# A nanobody against a plant mannanase

The starting design is a 121-residue nanobody that lies across a largely helical face of its target, a mannan endo-1,4-beta-mannosidase from asterids.

Target sequence: MDILARVAIDVHYYNLFSSMFNSFTVEQHIEYVNSNRSAQLSEITTSNGPLTFVGEWVAALPVIDARKEEYYRKEDYQTFADAQLQVFNQATFGWAYWGLKTVNNYWNLEWMINNGYIKL

Starting nanobody: QVQLQESGGGLVQAGGSLRLSCAASGRIIKPDGNGWYRQAPGKERELVATILVYDLTFYADSVRGRFTIARDNAKNTVYLQMNSLNPEDTAVYYCNADAWSRRTGGEVEYWGQGTQVTVSS

Co-folded model of the target and the binder:
């Protein structure tokens, strides 16, 4: 259908901004991506419907305790990013990382790639 | 628009069991997840259990094997079965629902008012 070929559903997926995500371990974040995000995206991606687009996402993880500056390992960010890439490749119109050149490193795709956190 | 109401709390002896219920009212939107949290006096609120779409469940280490979260979609109710209770489980228990909002493009949280669980020695 011509109209549907010119329309995309835009979704924004962040594992941030809720008590649930703030409480997850890295393994739970990855499991959520592989189960919930995969199911969410699959539900809207139909053969006869509009294209799907993950228009905002990041490989940032919640800050657990800003005073203690607890950091995840680099491997944690890498596996979280890889899981999201594998799932978001289901989107029929593609995806867009939210931020190419920002001051927050994990919101800065250029920095993430240059420093080996994300491999495209 | 969604309201959550906990019930089933109370006083129980150590080793006992309780079942908490969280009934949702208002217009039902499929939540991305439902959860139980608890807050003991002088402590921060902590996640106890969560149940996601397709019934994937997560538990805090302190309750694993003793607590079970379950959802009955026909009744719009989430349950927390709490077995082998000990005094350290004493807390106010809150239920929660996370749902995606088309209006804001993000997650919206809904919380109950809490129910007290007291486990005596």
């Amino acid at each position: 259908m011509d109209i549907l070929a010119r329309v995309a559903i835009d979704v924004h997926y962040y594992n941030l901004f809720s008590s649930m995500f703030n409480s997850f371990t890295v393994e739970q974040h990855i499991e959520y991506v592989n189960s919930n995000r995969s199911a969410q995206l699959s539900e809207i991606t139909t053969s006869n419907g509009p294209l799907t687009f993950v228009g905002e996402w990041v490989a940032a993880l919640p800050v657990i305790d800003a005073r203690k500056e607890e950091y995840y390992r680099k491997e944690d960010y890498q596996t979280f990013a890889d899981a999201q890439l594998q799932v978001f490749n289901q989107a029929t119109f593609g995806w867009a990382y939210w931020g190419l050149k920002t001051v927050n490193n994990y919101w800065n795709l250029e920095w993430m790639i240059n420093n080996g956190y994300i491999k495209l | 628009q969604v309201q959550l109401q906990e019930s089933g709390g109370g006083l129980v002896q150590a080793g006992g069991s309780l079942r908490l219920s969280c009934a949702a009212s208002g217009r039902i939107i499929k939540p991305d997840g439902n959860g139980w949290y608890r807050q003991a006096p002088g402590k921060e609120r902590e996640l106890v259990a969560t149940i996601l779409v397709y019934d994937l469940t997560f538990y805090a280490d302190s309750v694993r094997g003793r607590f079970t979260i379950a959802r009955d979609n026909a009744k719009n109710t989430v349950y927390l079965q709490m077995n082998s209770l000990n005094p350290e489980d004493t807390a106010v228990y809150y239920c929660n629902a996370d749902a995606w909002s088309r209006r804001t493009g993000g997650e919206v949280e809904y919380w109950g008012q809490g129910t007290q669980v007291t486990v005596s020695s």

Residues are numbered sequentially along each chain, without an antibody numbering scheme. The nanobody's CDR2 rests along the target helix bearing Gln28, Glu31, Tyr32, Asn36 and Ala39, while CDR1 hydrogen bonds to Asn36 and Gln40. CDR3 and several framework residues cover the target's neighbouring stretch from Ser18 to Ser23.

All structures and binding effects here are computed rather than measured, and may be mistaken. Each step makes one or two swaps in the template, meaning the best design so far.

## CDR2 beside the target's Glu31

The first step puts arginine in place of the binder's Leu56, which packs against the target's Glu31. For this variant, predicted affinity falls far below the template's. No reliable pose emerges, so there are no new contacts to inspect. Arginine could in principle pair with the glutamate, but its broad guanidinium group may be hard to accommodate here.

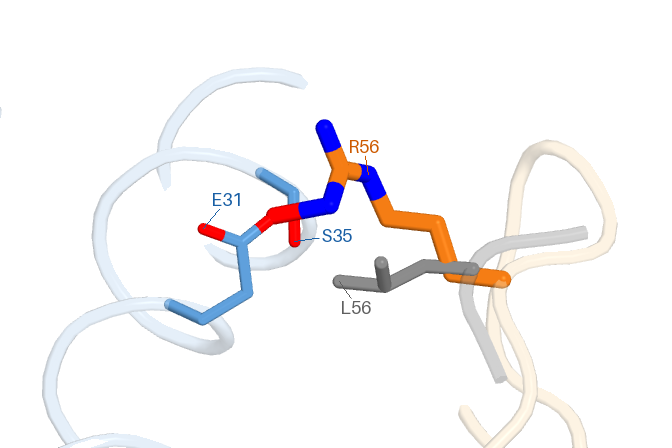
Arginine in place of Leu56 near Glu31 and Ser35, with the old side chain gray, the new one orange and target residues blue. The close-ups each come from a single predicted structure, whose polar contacts are dashed; only those that persist from model to model count as bonds in the text.

Next, tyrosine takes the place of the same Leu56, again opposite the target's Glu31. The binder bearing it is predicted to underperform the template, though less severely. Its placement is also uncertain, and a rigid ring may simply be too bulky for the site.

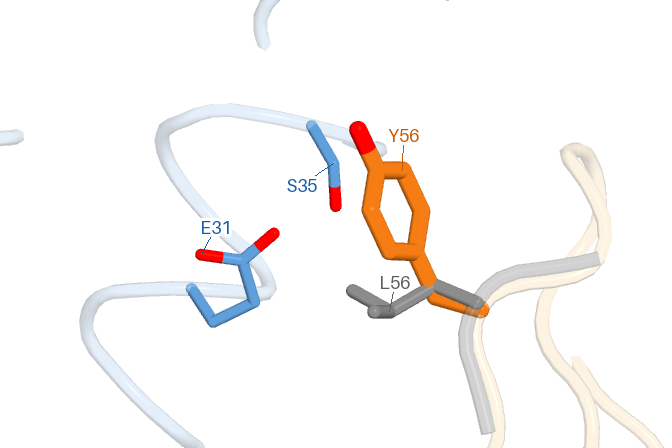
Tyrosine in place of Leu56, with the target's Glu31 and Ser35.

Lysine in place of Leu56 then comes together with glutamine in place of Phe58. Both old residues touch the target's Glu31, and the phenylalanine also lies against Phe24 and Gln28. This variant's affinity is estimated to be far lower than the template's, and it finds no convincing orientation. Losing the ring's broad nonpolar surface is a plausible cause, but this step alone cannot separate the swaps.

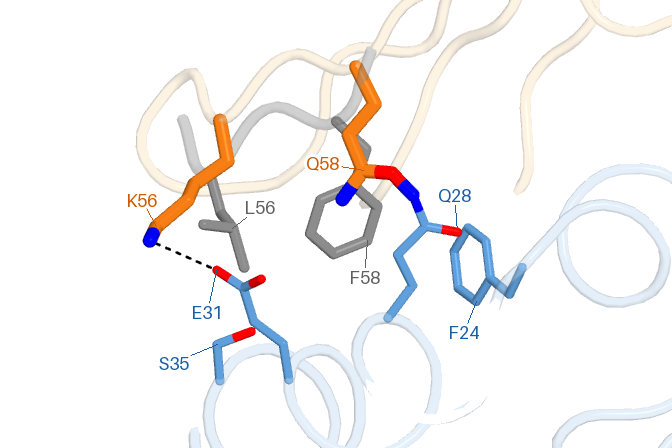
Lysine in place of Leu56 and glutamine in place of Phe58, with the target's Phe24, Gln28, Glu31 and Ser35.

## Along the helix and around its edges

The next step puts arginine in place of Asp32 and isoleucine in place of Leu52. The binder's aspartate hydrogen bonds to the target's Gln40 and, through the backbone, to Asn36, while the leucine packs against Tyr32 and Asn36. Here the pair sharply lowers predicted binding, leaving the complex poorly defined. Reversing a charge near the target's Arg37 could be responsible, as could a side chain that branches closer to the backbone.

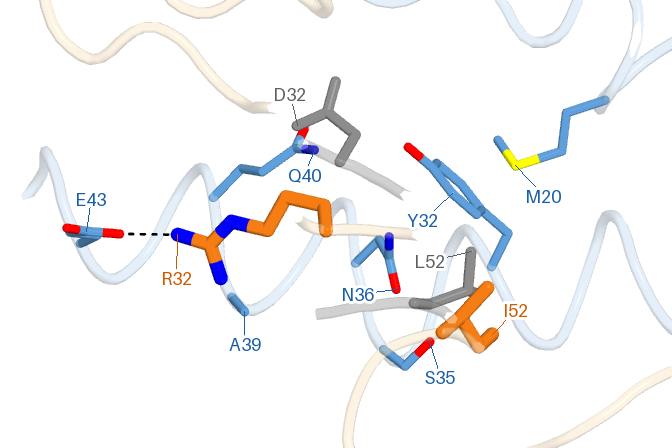
Arginine in place of Asp32 and isoleucine in place of Leu52, with target residues including Tyr32, Asn36 and Gln40.

Alanine now replaces the binder's Val53, which only grazes the target's Asn36, and methionine replaces Phe58, the ring against Phe24, Gln28 and Glu31. Compared with the template, these swaps produce much looser modelled binding and no dependable pose. Methionine is hydrophobic but may be a poor substitute for a flat ring, although the alanine could also contribute.

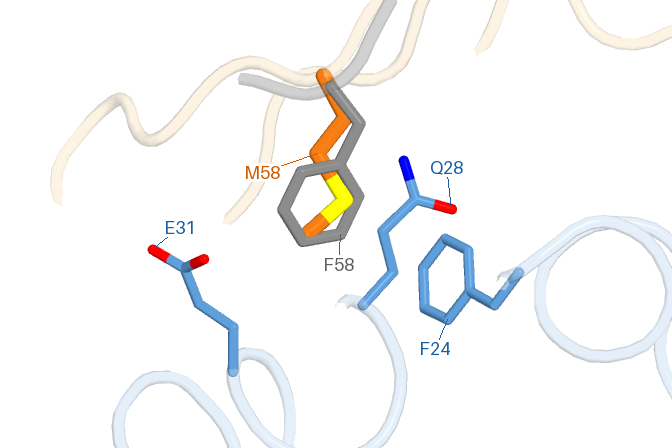
Methionine in place of Phe58, with the target's Phe24, Gln28 and Glu31.

Another step puts glutamate in place of Asp32, the partner of the target's Asn36 and Gln40, and arginine in place of Gly105, which just brushes His12. The computed verdict is a loss of binding. Yet the glutamate keeps both hydrogen bonds, adds one to the target's Tyr32 and forms a salt bridge with Arg37, while the arginine pairs with Asp10. Elsewhere, the binder's Glu109 stops packing against the target's Ser19. These contacts do not readily explain the decline, though the cost of ordering and desolvating long charged side chains might.

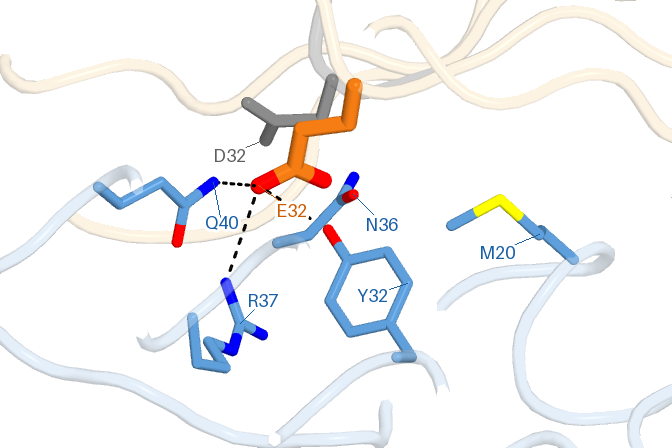
Glutamate in place of Asp32, with the target's Met20, Tyr32, Asn36, Arg37 and Gln40.

Phenylalanine in place of Tyr54, which rests on the target's Ala39, is then combined with leucine in place of Phe58, which covers Phe24, Gln28 and Glu31. Predicted affinity drops steeply, and the binder cannot be placed with confidence. One swap removes only a hydroxyl and the other an aromatic ring, so I suspect position 58, without proof.

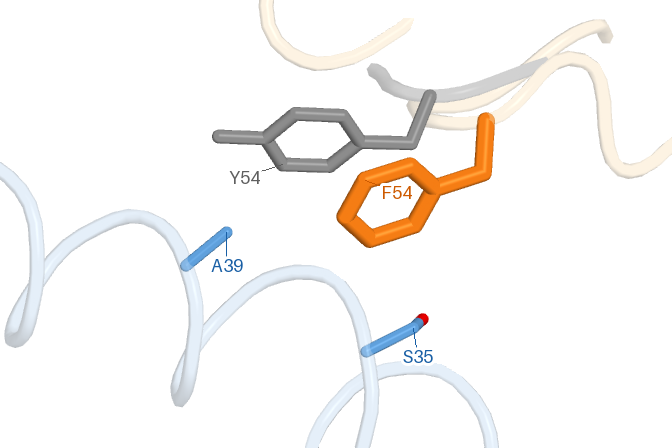
Phenylalanine in place of Tyr54, with the target's Ser35 and Ala39.

Valine next replaces Tyr54 over the target's Ala39, and histidine replaces Glu109, which packs against Ser18 and Ser19 and hydrogen bonds to the latter's backbone and side chain. This binder is expected to perform far worse than the template. With no trustworthy pose, I can only suggest that it misses the ring, the carboxylate's hydrogen bonds, or both.

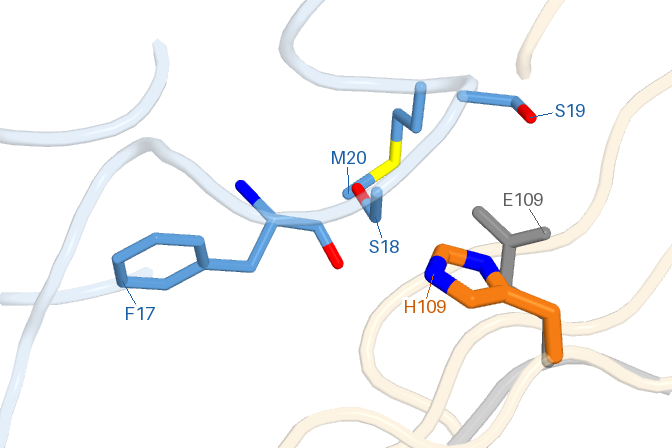
Histidine in place of Glu109, laid onto the template's pose, with the target's Phe17, Ser18, Ser19 and Met20.

Lysine in place of Leu56, the residue against the target's Glu31, now appears alone. Its affinity is estimated to be close to the template's, and the starting design stays. The lysine packs against Glu31 and adds a salt bridge to it. The binder's Val53 settles onto the target's Ser35 and Asn36 and its Glu107 pairs with Arg37, while its Leu52 leaves Asn36.

A slender, flexible chain apparently fits where arginine and tyrosine do not, with the salt bridge bringing no net benefit. This also points to glutamine at 58 as the trouble in the earlier lysine pair.

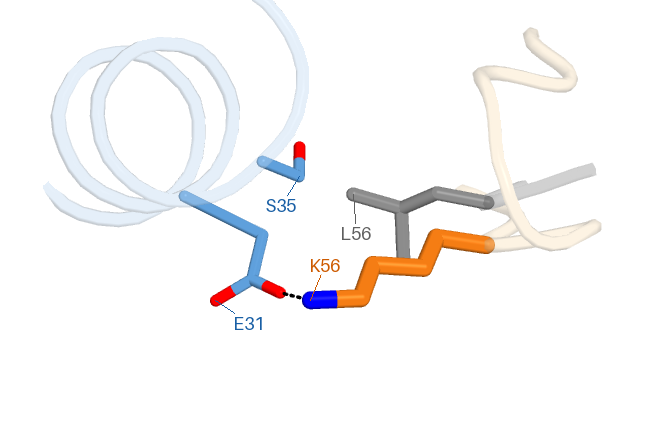
Lysine in place of Leu56, with the target's Glu31 and Ser35.

## CDR3 at the target's strand

This step puts tyrosine in place of the binder's Trp100, which makes only glancing contact with the target's His12. Here the swap greatly raises predicted binding, and the variant becomes the template.

Tyr100 packs against the target's Val11, His12 and Tyr13 and hydrogen bonds to the His12 backbone. The binder's Arg102 also reaches Val11, and its Val53 gains Ser35 and Asn36, while Leu52 loses Asn36 and Leu56 eases away from Glu31. The smaller ring probably seats where the indole cannot, presenting its hydroxyl to the end of the strand.

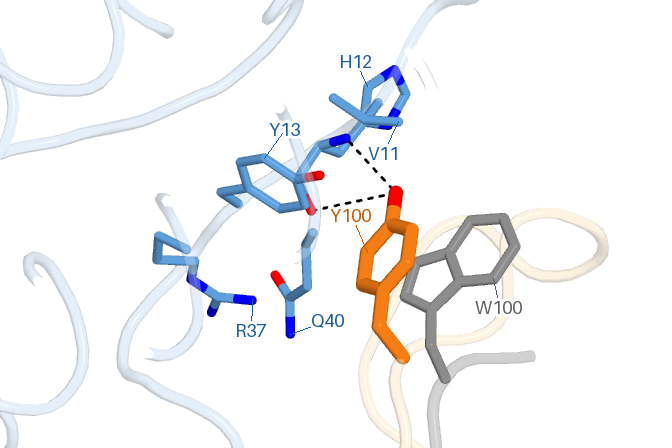
Tyrosine in place of Trp100, with the target's Val11, His12, Tyr13, Arg37 and Gln40.

## CDR2 on the helical face

With Tyr100 carried forward, valine replaces Leu52, which packs on the target's Tyr32, and aspartate replaces Leu56, now only skimming Glu31 and Ser35. The pair produces much weaker predicted binding than the template, with no settled pose. Valine may fall short of the target's ring, and aspartate may be repelled by Glu31.

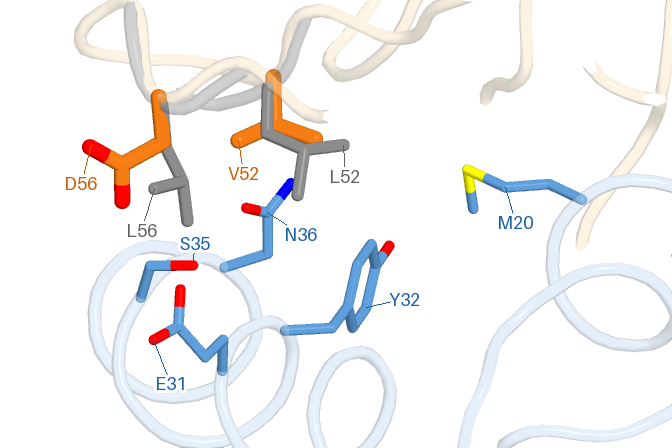
Valine in place of Leu52 and aspartate in place of Leu56, laid onto the template's pose, with target residues including Glu31 and Tyr32.

Then come phenylalanine in place of that lightly engaged Leu56 and aspartate in place of Phe58, still against the target's Phe24, Gln28 and Glu31. The computed result is a large loss of binding, and the orientation is unresolved. Adding bulk at 56 and trading a ring for an acid beside Glu31 could each be costly.

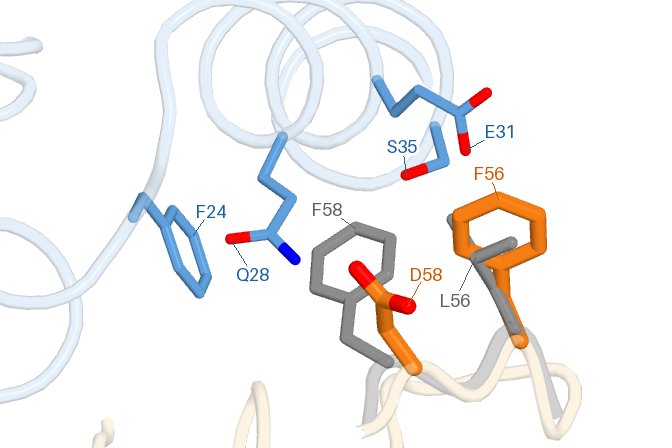
Phenylalanine in place of Leu56 and aspartate in place of Phe58, laid onto the template's pose, with the target's Phe24, Gln28, Glu31 and Ser35.

Alanine in place of Phe58, on its own, trims the side chain facing those same three target residues to a methyl group. Modelled affinity falls far below the template's, again without a credible pose. This isolates position 58 and suggests that its ring anchors the interface, consistent with every pair that removes it.

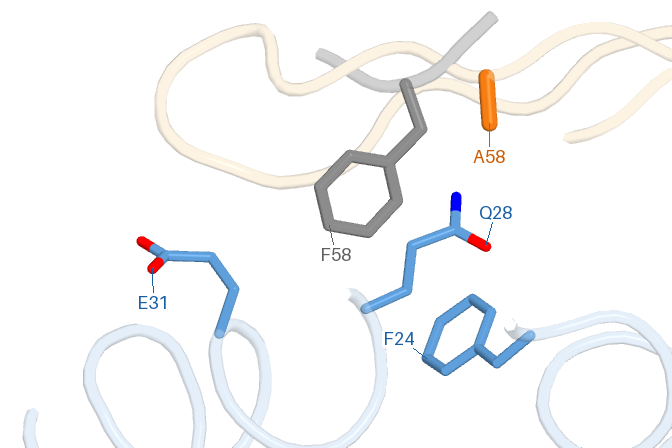
Alanine in place of Phe58, with the target's Phe24, Gln28 and Glu31.

## Around the target's Met20

The next step puts glutamine in place of Val53, which packs on the target's Ser35 and Asn36, and valine in place of Asp98, which now packs only on Met20. This binder is predicted to perform like the template, and neither swap is kept. Val98 retains Met20, while Gln53 hardly reaches Asn36. The binder's Leu56 regains the target's Glu31, and its Arg102 loses Val11. Both swaps may be neutral, or their effects may cancel.

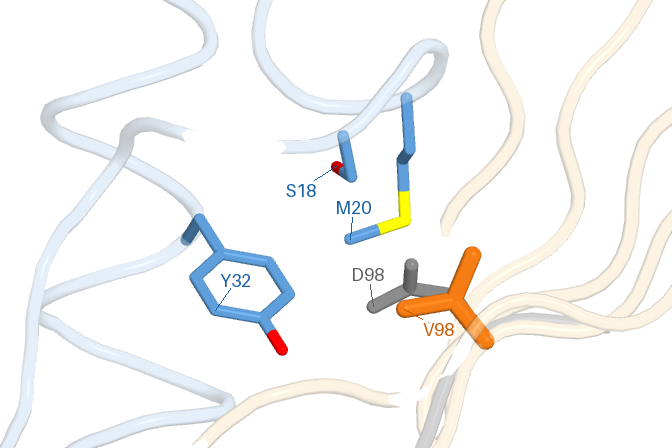
Valine in place of Asp98, with the target's Ser18, Met20 and Tyr32.

Leucine in place of Asp98, beside the target's Met20, is then paired with arginine in place of Gly105, which lightly touches His12. The variant's affinity is estimated to be higher than the template's, and both swaps are kept.

Leu98 packs against the target's Met20, Phe21 and Tyr32, while Arg105 lies against His12 and forms a salt bridge with Asp10. The binder's Thr50 picks up Met20 and Phe24, and its Glu109 trades a hydrogen bond to the Ser19 side chain for one to the Met20 backbone. Its Tyr100 stops packing on His12, and its Arg102 leaves Val11.

Leucine plausibly fills a hydrophobic patch that aspartate suits poorly and valine only partly reaches. Still, neither swap is tested alone, and Arg105 makes the same salt bridge in an earlier pair predicted to lose affinity.

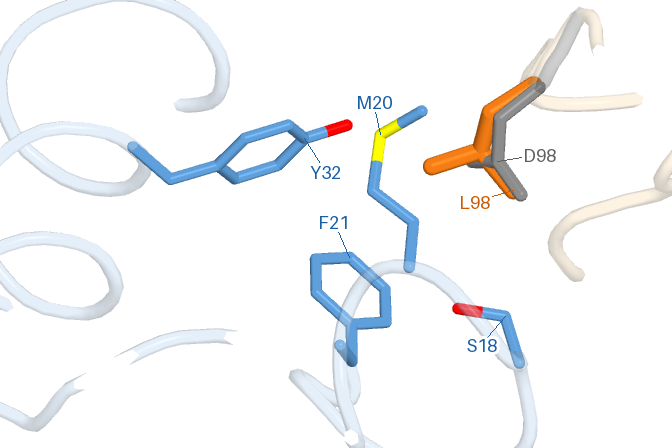
Leucine in place of Asp98, with the target's Ser18, Met20, Phe21 and Tyr32.

## What the target wants

The best design overall carries Leu98, Tyr100 and Arg105, all in CDR3. It is predicted to bind far better than the start, with a confidently modelled interface.

Final nanobody: QVQLQESGGGLVQAGGSLRLSCAASGRIIKPDGNGWYRQAPGKERELVATILVYDLTFYADSVRGRFTIARDNAKNTVYLQMNSLNPEDTAVYYCNALAYSRRTRGEVEYWGQGTQVTVSS

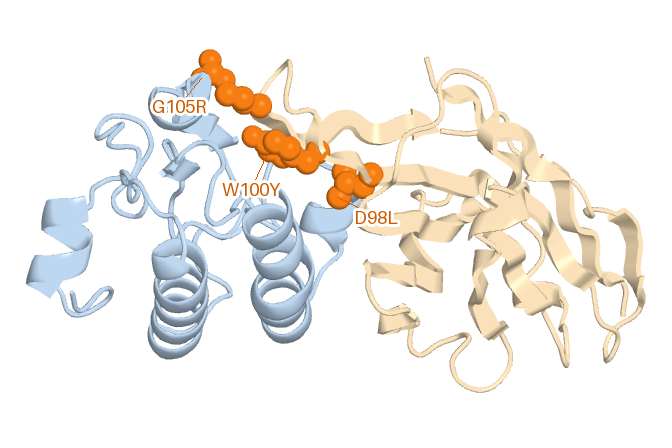
The final complex, with the target pale blue, the binder pale orange and the side chains that differ from the start as orange spheres.

The predictions favor two aromatic anchors on the binder: phenylalanine at 58 against the target's Phe24, Gln28 and Glu31, and tyrosine at 100 along Val11 to Tyr13. They also favor, as a pair, leucine at 98 among the target's Met20, Phe21 and Tyr32 and arginine at 105 beside Asp10.

The binder's position 56 accepts leucine or lysine, but arginine and tyrosine are disfavored, and acids near the target's Glu31 look risky. The binder's Asp32 and Glu109 are worth retaining for their hydrogen bonds, and Leu52 and Tyr54 for their packing, though that evidence comes only from paired swaps. Above all, the predictions argue against removing the ring at 58, or counting on an extra salt bridge to tighten binding.